Target, fungal Anti-silencing function protein 1: MSIVHLNSVEILNAEAKFEDPYIFKITFECISPLVDDIEWRLVYVGSAGDEKYDQELDNCMVGPVPVGVNSFEFEAAAPSPSKIPPEDLLGVTVILLTASYRDQEFIRVGYYVNNAYESEELRENPPEKPDLSKVRREVLVSKPRVTRFNIKWDDKPSVPSASSSSTTAQDAGQSSVSVQ

Starting design, a 73-residue minibinder: MDLKKIFEKVLSLFIKYFGDGKISKKTVKYYFKRLEKADEKNYEKFMQEIAKDFKKYDDFIDDIEAIIYLANQ

Predicted complex (target, then binder):
């Protein structure tokens, strides 16, 4: 059972310019005191087919984490367009919100993001070199995609090299997690 | 707007980040192979064929339709 339950994610500026920061308001519940902080990360997928173009926009350490409901705003700069293949600057991609505890990702929330010219004229007759100042970024907030992973919370860490301590069955399912 | 390219992007994103193992590798190869043969004239037929498997890929179909709608605004 997860110690941290994600209650809500709000994207305060879901419709914005490509160059505007992302502003998330995150509300979560902690059901047991935690020794360490929770790391929240925002990752922009620069190219759907190649994770080397994933950009961590920002991270935020939240703690100490008391029992109860916690809420905070998480603002991150827009992705760097120079690190995105030109053919992937416009169109659909994903932004990922992840939370980790002791370097173990326990929740991932993904949103589709569409980047397109706001003007119909530019959409029909796009310039050869994209003009990002006229690109509207829209996050599809109505369809969050949530993945949860079982992790070790404040259990003693396994000895990773010469031997494993007795590891519970829950570790077998968690080792398949694909993260940035 | 190149609907085939949109389909490829959403399928790749869904499998990589959202699919949780519900879509088999064999099924993925099948749809990409069908997509290589599709053109904009028969895209509607291609989507109808995917809809026959609607129960298996509800989330993906919902996602692709929402993105196509958003992209055509």
């Amino acid at each position: 059972m997860s110690i941290v339950h994600l209650n809500s994610v709000e994207i305060l500026n879901a419709e914005a310019k490509f160059e505007d920061p992302y502003i998330f308001k995150i509300t979560f519940e902690c059901i047991s005191p935690l020794v360490d902080d929770i790391e929240w990360r925002l990752v922009y997928v620069g190219s759907a087919g190649d994770e080397k173009y994933d950009q961590e926009l920002d991270n935020c350490m939240v703690g100490p984490v008391p029992v109860g409901v916690n809420s905070f705003e998480f603002e991150a700069a827009a992705p760097s367009p120079s690190k995105i293949p030109p053919e992937d600057l416009l169109g659909v991609t994903v932004i990922l919100l992840t939370a980790s505890y002791r370097d173990q990702e326990f929740i991932r929330v993904g949103y589709y993001v569409n980047n397109a010219y706001e003007s119909e004229e530019l959409r029909e007759n796009p310039p050869e070199k994209p003009d990002l100042s006229k690109v509207r970024r829209e996050v599809l907030v109505s369809k969050p995609r949530v993945t949860r992973f079982n992790i070790k919370w404040d259990d003693k860490p396994s000895v990773p090299s010469a031997s494993s301590s007795s590891t519970t069955a829950q570790d077998a399912g968690q080792s398949s997690v694909s993260v940035q | 707007m190149d609907l085939k390219k949109i389909f490829e992007k959403v399928l790749s994103l869904f499998i990589k980040y959202f699919g949780d193992g519900k879509i088999s590798k064999k099924t993925v190869k099948y749809y990409f192979k069908r997509l290589e043969k599709a053109d904009e004239k028969n895209y509607e037929k291609f989507m109808q064929e995917i809809a026959k498997d609607f129960k298996k890929y509800d989330d993906f179909i919902d996602d692709i339709e929402a993105i196509i709608y958003l992209a055509n605004q």

The site lies mainly on the target's beta strands. There, V45, V92, V94, L96 and Y112 form a largely hydrophobic surface, with acidic D50, E51, D54 and D88 and basic K143 and R145 around it. The binder meets this surface chiefly with helices 1 and 4.

Every structure here, and every gain, loss or tie, is a computational estimate rather than a measurement. Each variant is built on the template, the best design so far, and compared with it.

## Variant 1: Y17D

Changing Y to D at position 17, in helix 1, gives a poorer predicted binder. In the template, Y17 rests against target V45 and L96 and hydrogen-bonds to target D54. With aspartate, the model finds no reliable binding arrangement. A short acid probably cannot cover the hydrophobic pair, and it would bring negative charge toward D54. The template stays.

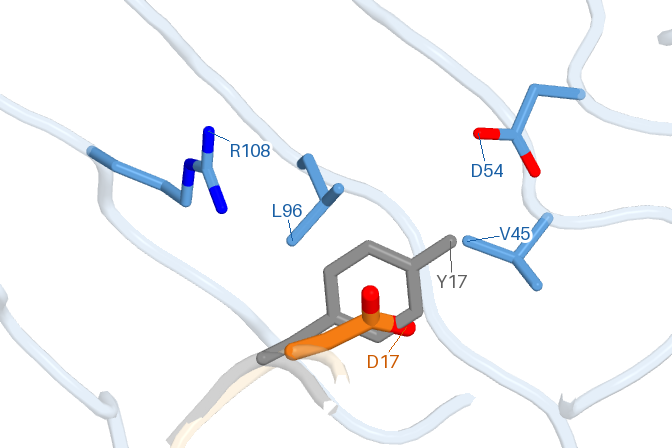
Y17D near target V45, D54, L96 and R108, with the old side chain in gray, the new one in orange and target residues in blue. Only one of the repeated predictions is pictured each time, with dashes for its possible hydrogen bonds; a bond that most other predictions lack is treated as absent in the text.

## Variant 2: K5E and D63L

With K to E at position 5 and D to L at position 63, predicted binding is about the same. Position 5 has no stable contact with the target either way. In helix 4, D63 hydrogen-bonds to target Y112 and forms a salt bridge with target R145, whereas leucine only grazes Y112. A new salt bridge from binder E65 to target K143 may compensate. Neither change is kept.

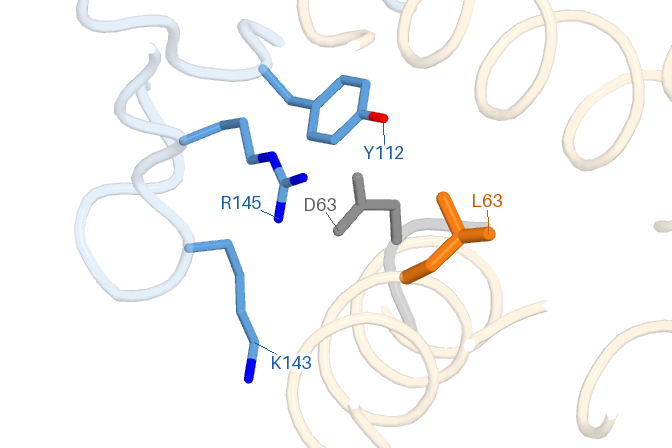
D63L beside target Y112, K143 and R145.

## Variant 3: I50V and D63M

I to V at position 50, paired with D to M at position 63, makes little difference in silico. Position 50, in helix 3, stays off the interface. Methionine also gives up the polar contacts of D63, while binder K9 and K16 gain hydrogen bonds to the target backbone. D63 appears replaceable, at least in these combinations, and the template is unchanged.

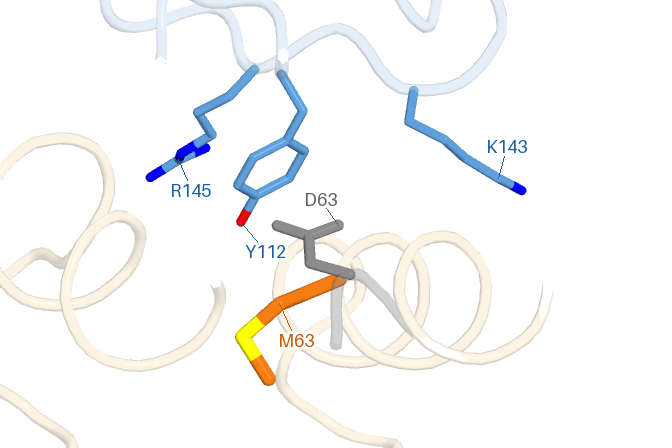
D63M with target Y112, K143 and R145.

## Variant 4: F18G

The variant with F to G at position 18 is predicted to bind more weakly and is dropped. F18, in helix 1, lies across target V94, G110, Y112 and R145, and without it no dependable complex emerges. Because target G110 has no side chain, it likely leaves room that a large ring can fill. Glycine fills none of it and may also loosen the helix.

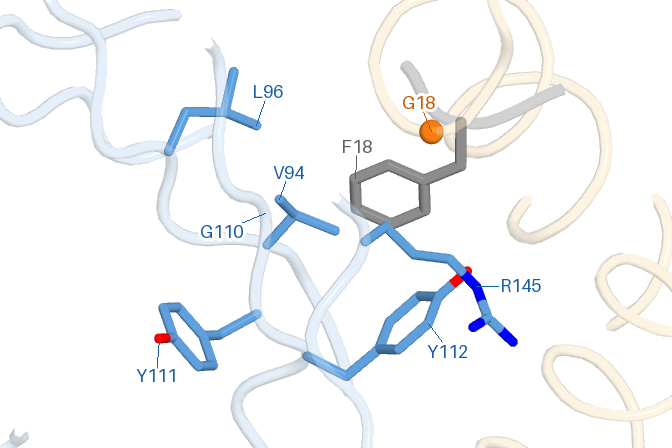
F18G among target V94, L96, G110, Y111, Y112 and R145.

## Variant 5: Y57E

Changing Y to E at position 57 leaves predicted binding essentially level. Neither residue engages the target from this spot in helix 3. Elsewhere, binder K9 trades its salt bridge with target D88 for a hydrogen bond to the backbone of target V92, which suggests that the bridge is not essential. The template keeps Y57.

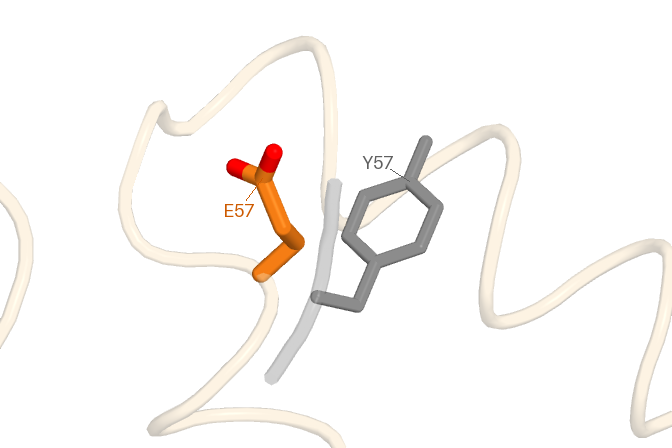
Y57E, with no target residue near enough to draw.

## Variant 6: I61E

The variant with I to E at position 61 outperforms the template in silico and takes its place. This helix 4 position makes no lasting target contact before or after, so direct contacts do not explain the gain.

A subtle repositioning may contribute. Binder F14 now touches target R145, binder D62 meets target K143, and binder Y17 gains a backbone hydrogen bond with target R108. Meanwhile, binder D59 loses its salt bridge to R145.

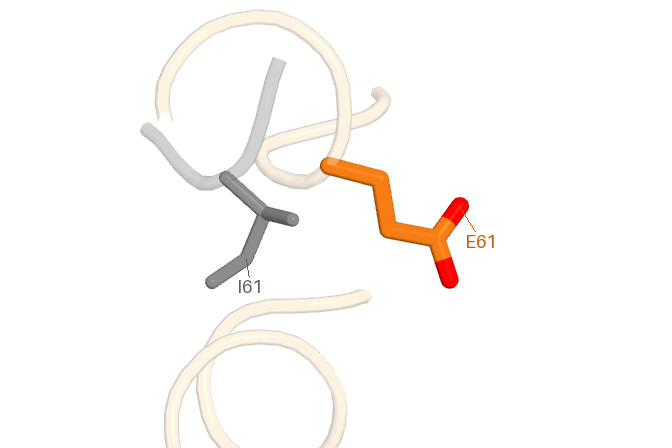
I61E, with the old binder laid onto the new pose and no target residue near enough to draw.

## Variant 7: K16Y

Predicted binding is weaker with K to Y at position 16. The lysine, in helix 1, lies against target E51, while tyrosine touches target G49 instead. This target loop carries both D50 and E51, so it plausibly prefers a flexible, positive side chain to a neutral ring. The change is discarded.

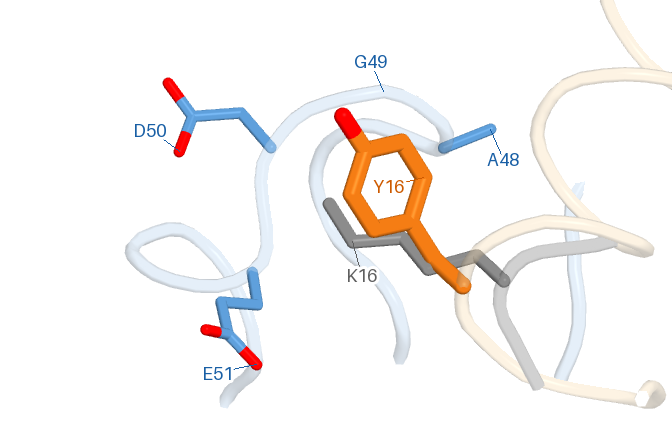
K16Y beside target A48, G49, D50 and E51.

## Variant 8: F18V and F60N

Combining F to V at position 18 with F to N at position 60 yields a far poorer predicted binder, and the template stands. The model can no longer place the binder with confidence. F18 had covered target V94, L96, G110 and R145, while F60 in helix 4 only brushed R145. Valine is probably too small, echoing the glycine result, but losing F60 could also disturb the binder's fold.

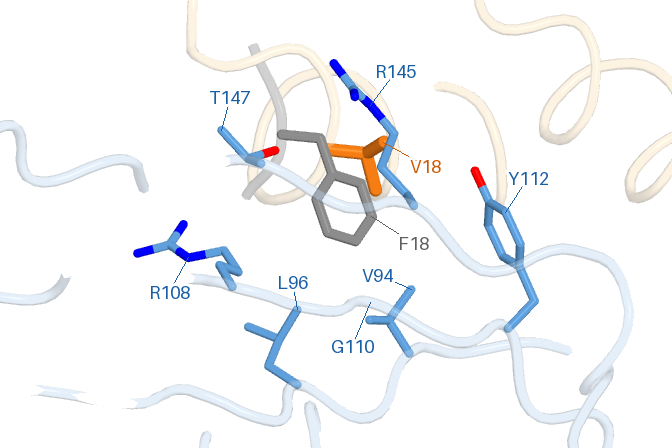
F18V among target V94, L96, R108, G110, Y112, R145 and T147.

## Variant 9: Y69F and Q73F

With Y to F at position 69 and Q to F at position 73, the design underperforms in silico. Y69, in helix 4, hydrogen-bonds to target E138 and leans on it and target L140. Phenylalanine lacks the hydroxyl and keeps only a faint contact with E138. At the binder's tip, F73 reaches target A116, where glutamine had no regular partner. The lost hydroxyl is a plausible cause, though it is not tested alone. Both changes are dropped.

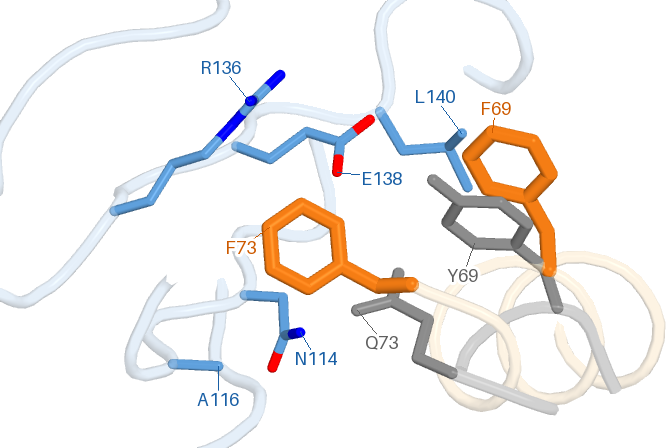
Y69F and Q73F near target N114, A116, R136, E138 and L140.

## Variant 10: K9E and D63G

K to E at position 9, together with D to G at position 63, is predicted to bind more weakly. In helix 1, glutamate loses the K9 salt bridge to target D88 and hydrogen-bonds to the backbone of target V92. G63 loses the bonds to target Y112 and R145.

Since leucine and methionine were tolerated at 63, charge repulsion near D88 or glycine's weak helix preference seems a likelier cause than the missing aspartate. The template stays.

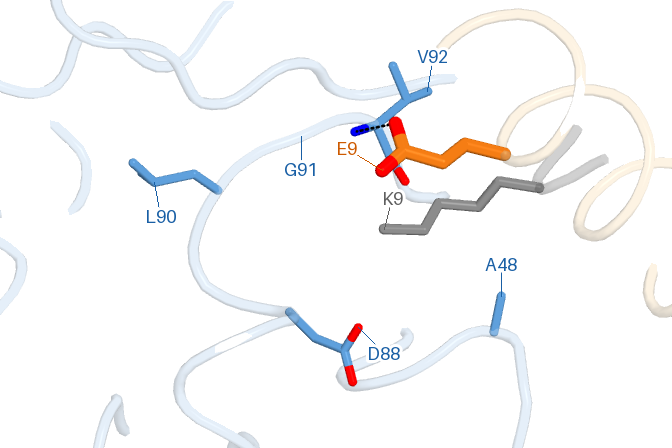
K9E near target A48, D88, L90, G91 and V92.

## Variant 11: K9H and D62M

Predicted binding is much weaker with K to H at position 9 and D to M at position 62, so neither is kept. H9 still touches target V92 and bonds to its backbone, but makes no bridge to target D88. In helix 4, M62 remains against target K143 without the aspartate's salt bridge. Losing charge pairing on both helices may explain the drop, though each change's share is unknown.

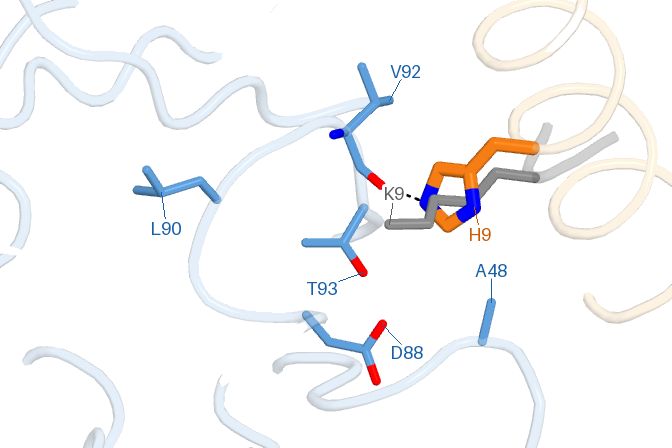
K9H near target A48, D88, L90, V92 and T93.

## Variant 12: K16R and A66I

The variant with K to R at position 16 and A to I at position 66 is predicted to bind more tightly. R16 keeps lysine's contact with target E51, adds D50, and hydrogen-bonds to the backbone of target S47 and A48. Arginine's multiple hydrogen-bond donors suit such a loop.

In helix 4, A66 touched only target Y112, while the larger isoleucine also reaches L140 and K143. Either change could be responsible, and both enter the template.

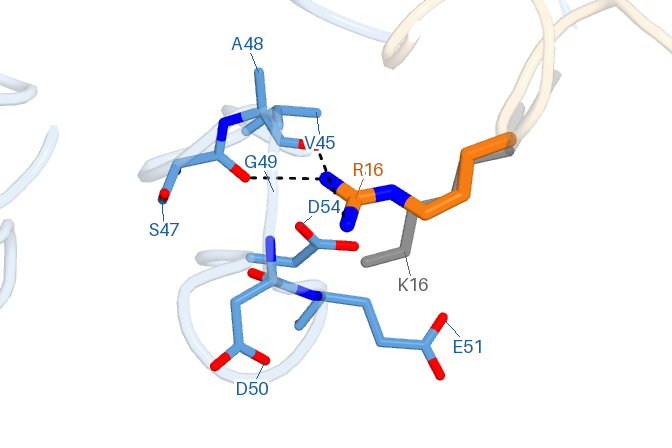
R16 replacing K16 near target V45, S47, A48, G49, D50, E51 and D54.

## Variant 13: I66E

Changing I to E at position 66 makes a poorer predicted binder. Glutamate still reaches target L140 and K143, but loses target Y112 and forms no salt bridge with the lysine. This spot seems to reward hydrophobic contact more than charge, so I66 stays.

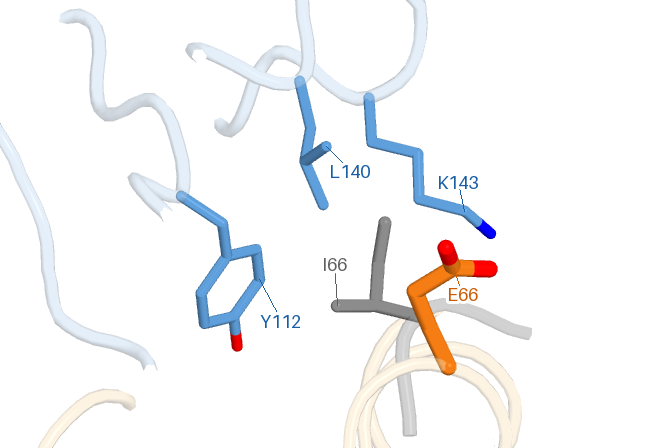
I66E beside target Y112, L140 and K143.

## Variant 14: D58N and E65D

With D to N at position 58 and E to D at position 65, predicted binding is stronger, and this becomes the template. In the loop before helix 4, N58 gives up a salt bridge to target R145 and only skims R145, V146 and T147. D65 preserves the glutamate's bridge to target K143.

These local contacts do not account for the gain. Farther away, binder D20 picks up target F149, and binder R16 shifts a hydrogen bond from the backbone of target S47 to that of G49.

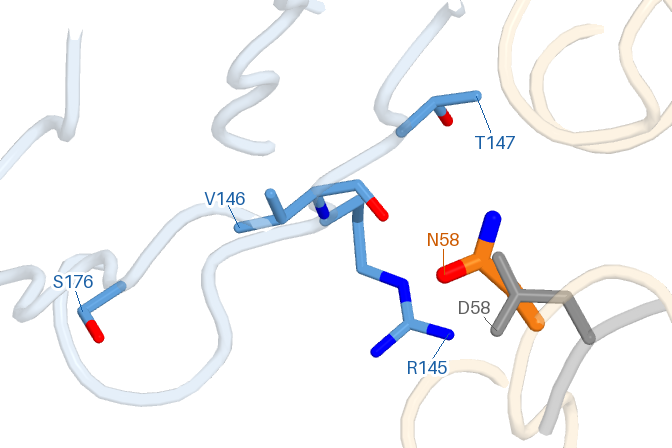
D58N near target R145, V146, T147 and S176.

## Variant 15: I68S

The variant with I to S at position 68 underperforms in silico and is set aside. Neither residue holds a contact with the target, although binder D20 loses target F149 and binder D62 loses its bridge to target R145. The cause is unclear, but isoleucine may help support helix 4 within the binder.

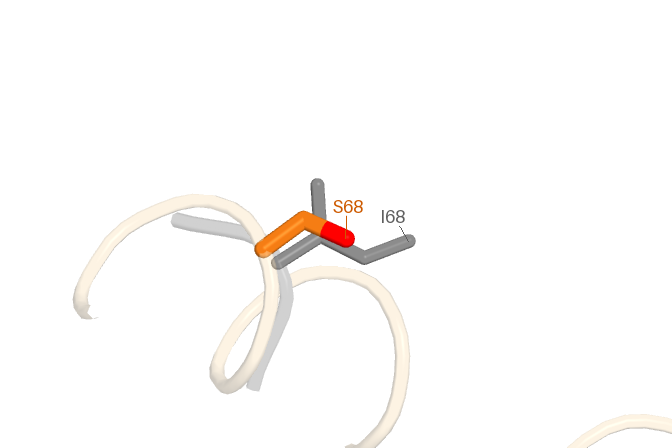
I68S, with no target residue near enough to draw.

## What this target wants

The best design carries K16R, D58N, I61E, E65D and A66I. It is a far better predicted binder than the start, with a confidently modelled interface.

Final design: MDLKKIFEKVLSLFIRYFGDGKISKKTVKYYFKRLEKADEKNYEKFMQEIAKDFKKYNDFEDDIDIIIYLANQ

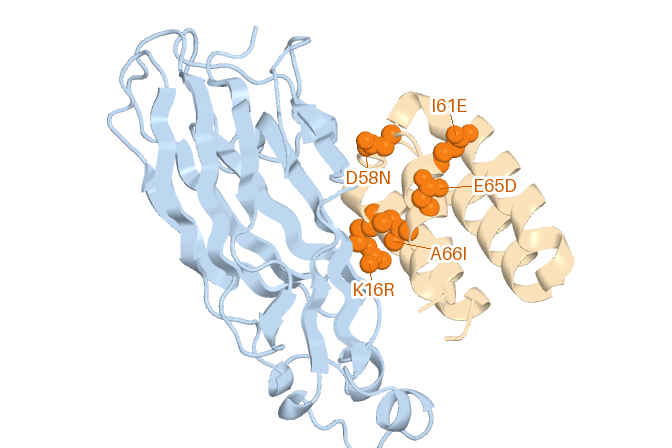
The final complex, with the target in pale blue, the binder in pale orange and side chains that differ from the start as orange spheres.

On helix 1, the predictions favor aromatic Y17 and F18, which join L13 in covering the target's hydrophobic strands. Position 16 does best with a positive side chain, ideally arginine on this evidence, facing the acidic target loop. K9 is worth keeping, although its replacements were tested only in pairs and its bridge to target D88 is absent from the final model.

On helix 4, they favor hydrophobic I66 against target Y112 and L140 and, more tentatively, acids at 62 and 65 near target K143 and a tyrosine at 69 for target E138. D63 seems more negotiable. E61 and I68 are favored despite making no steady target contact.

The changes to avoid, according to the predictions, are smaller side chains at 17 or 18, tyrosine at 16, an acid at 66, serine at 68, and removing the charges at 9 and 62 together.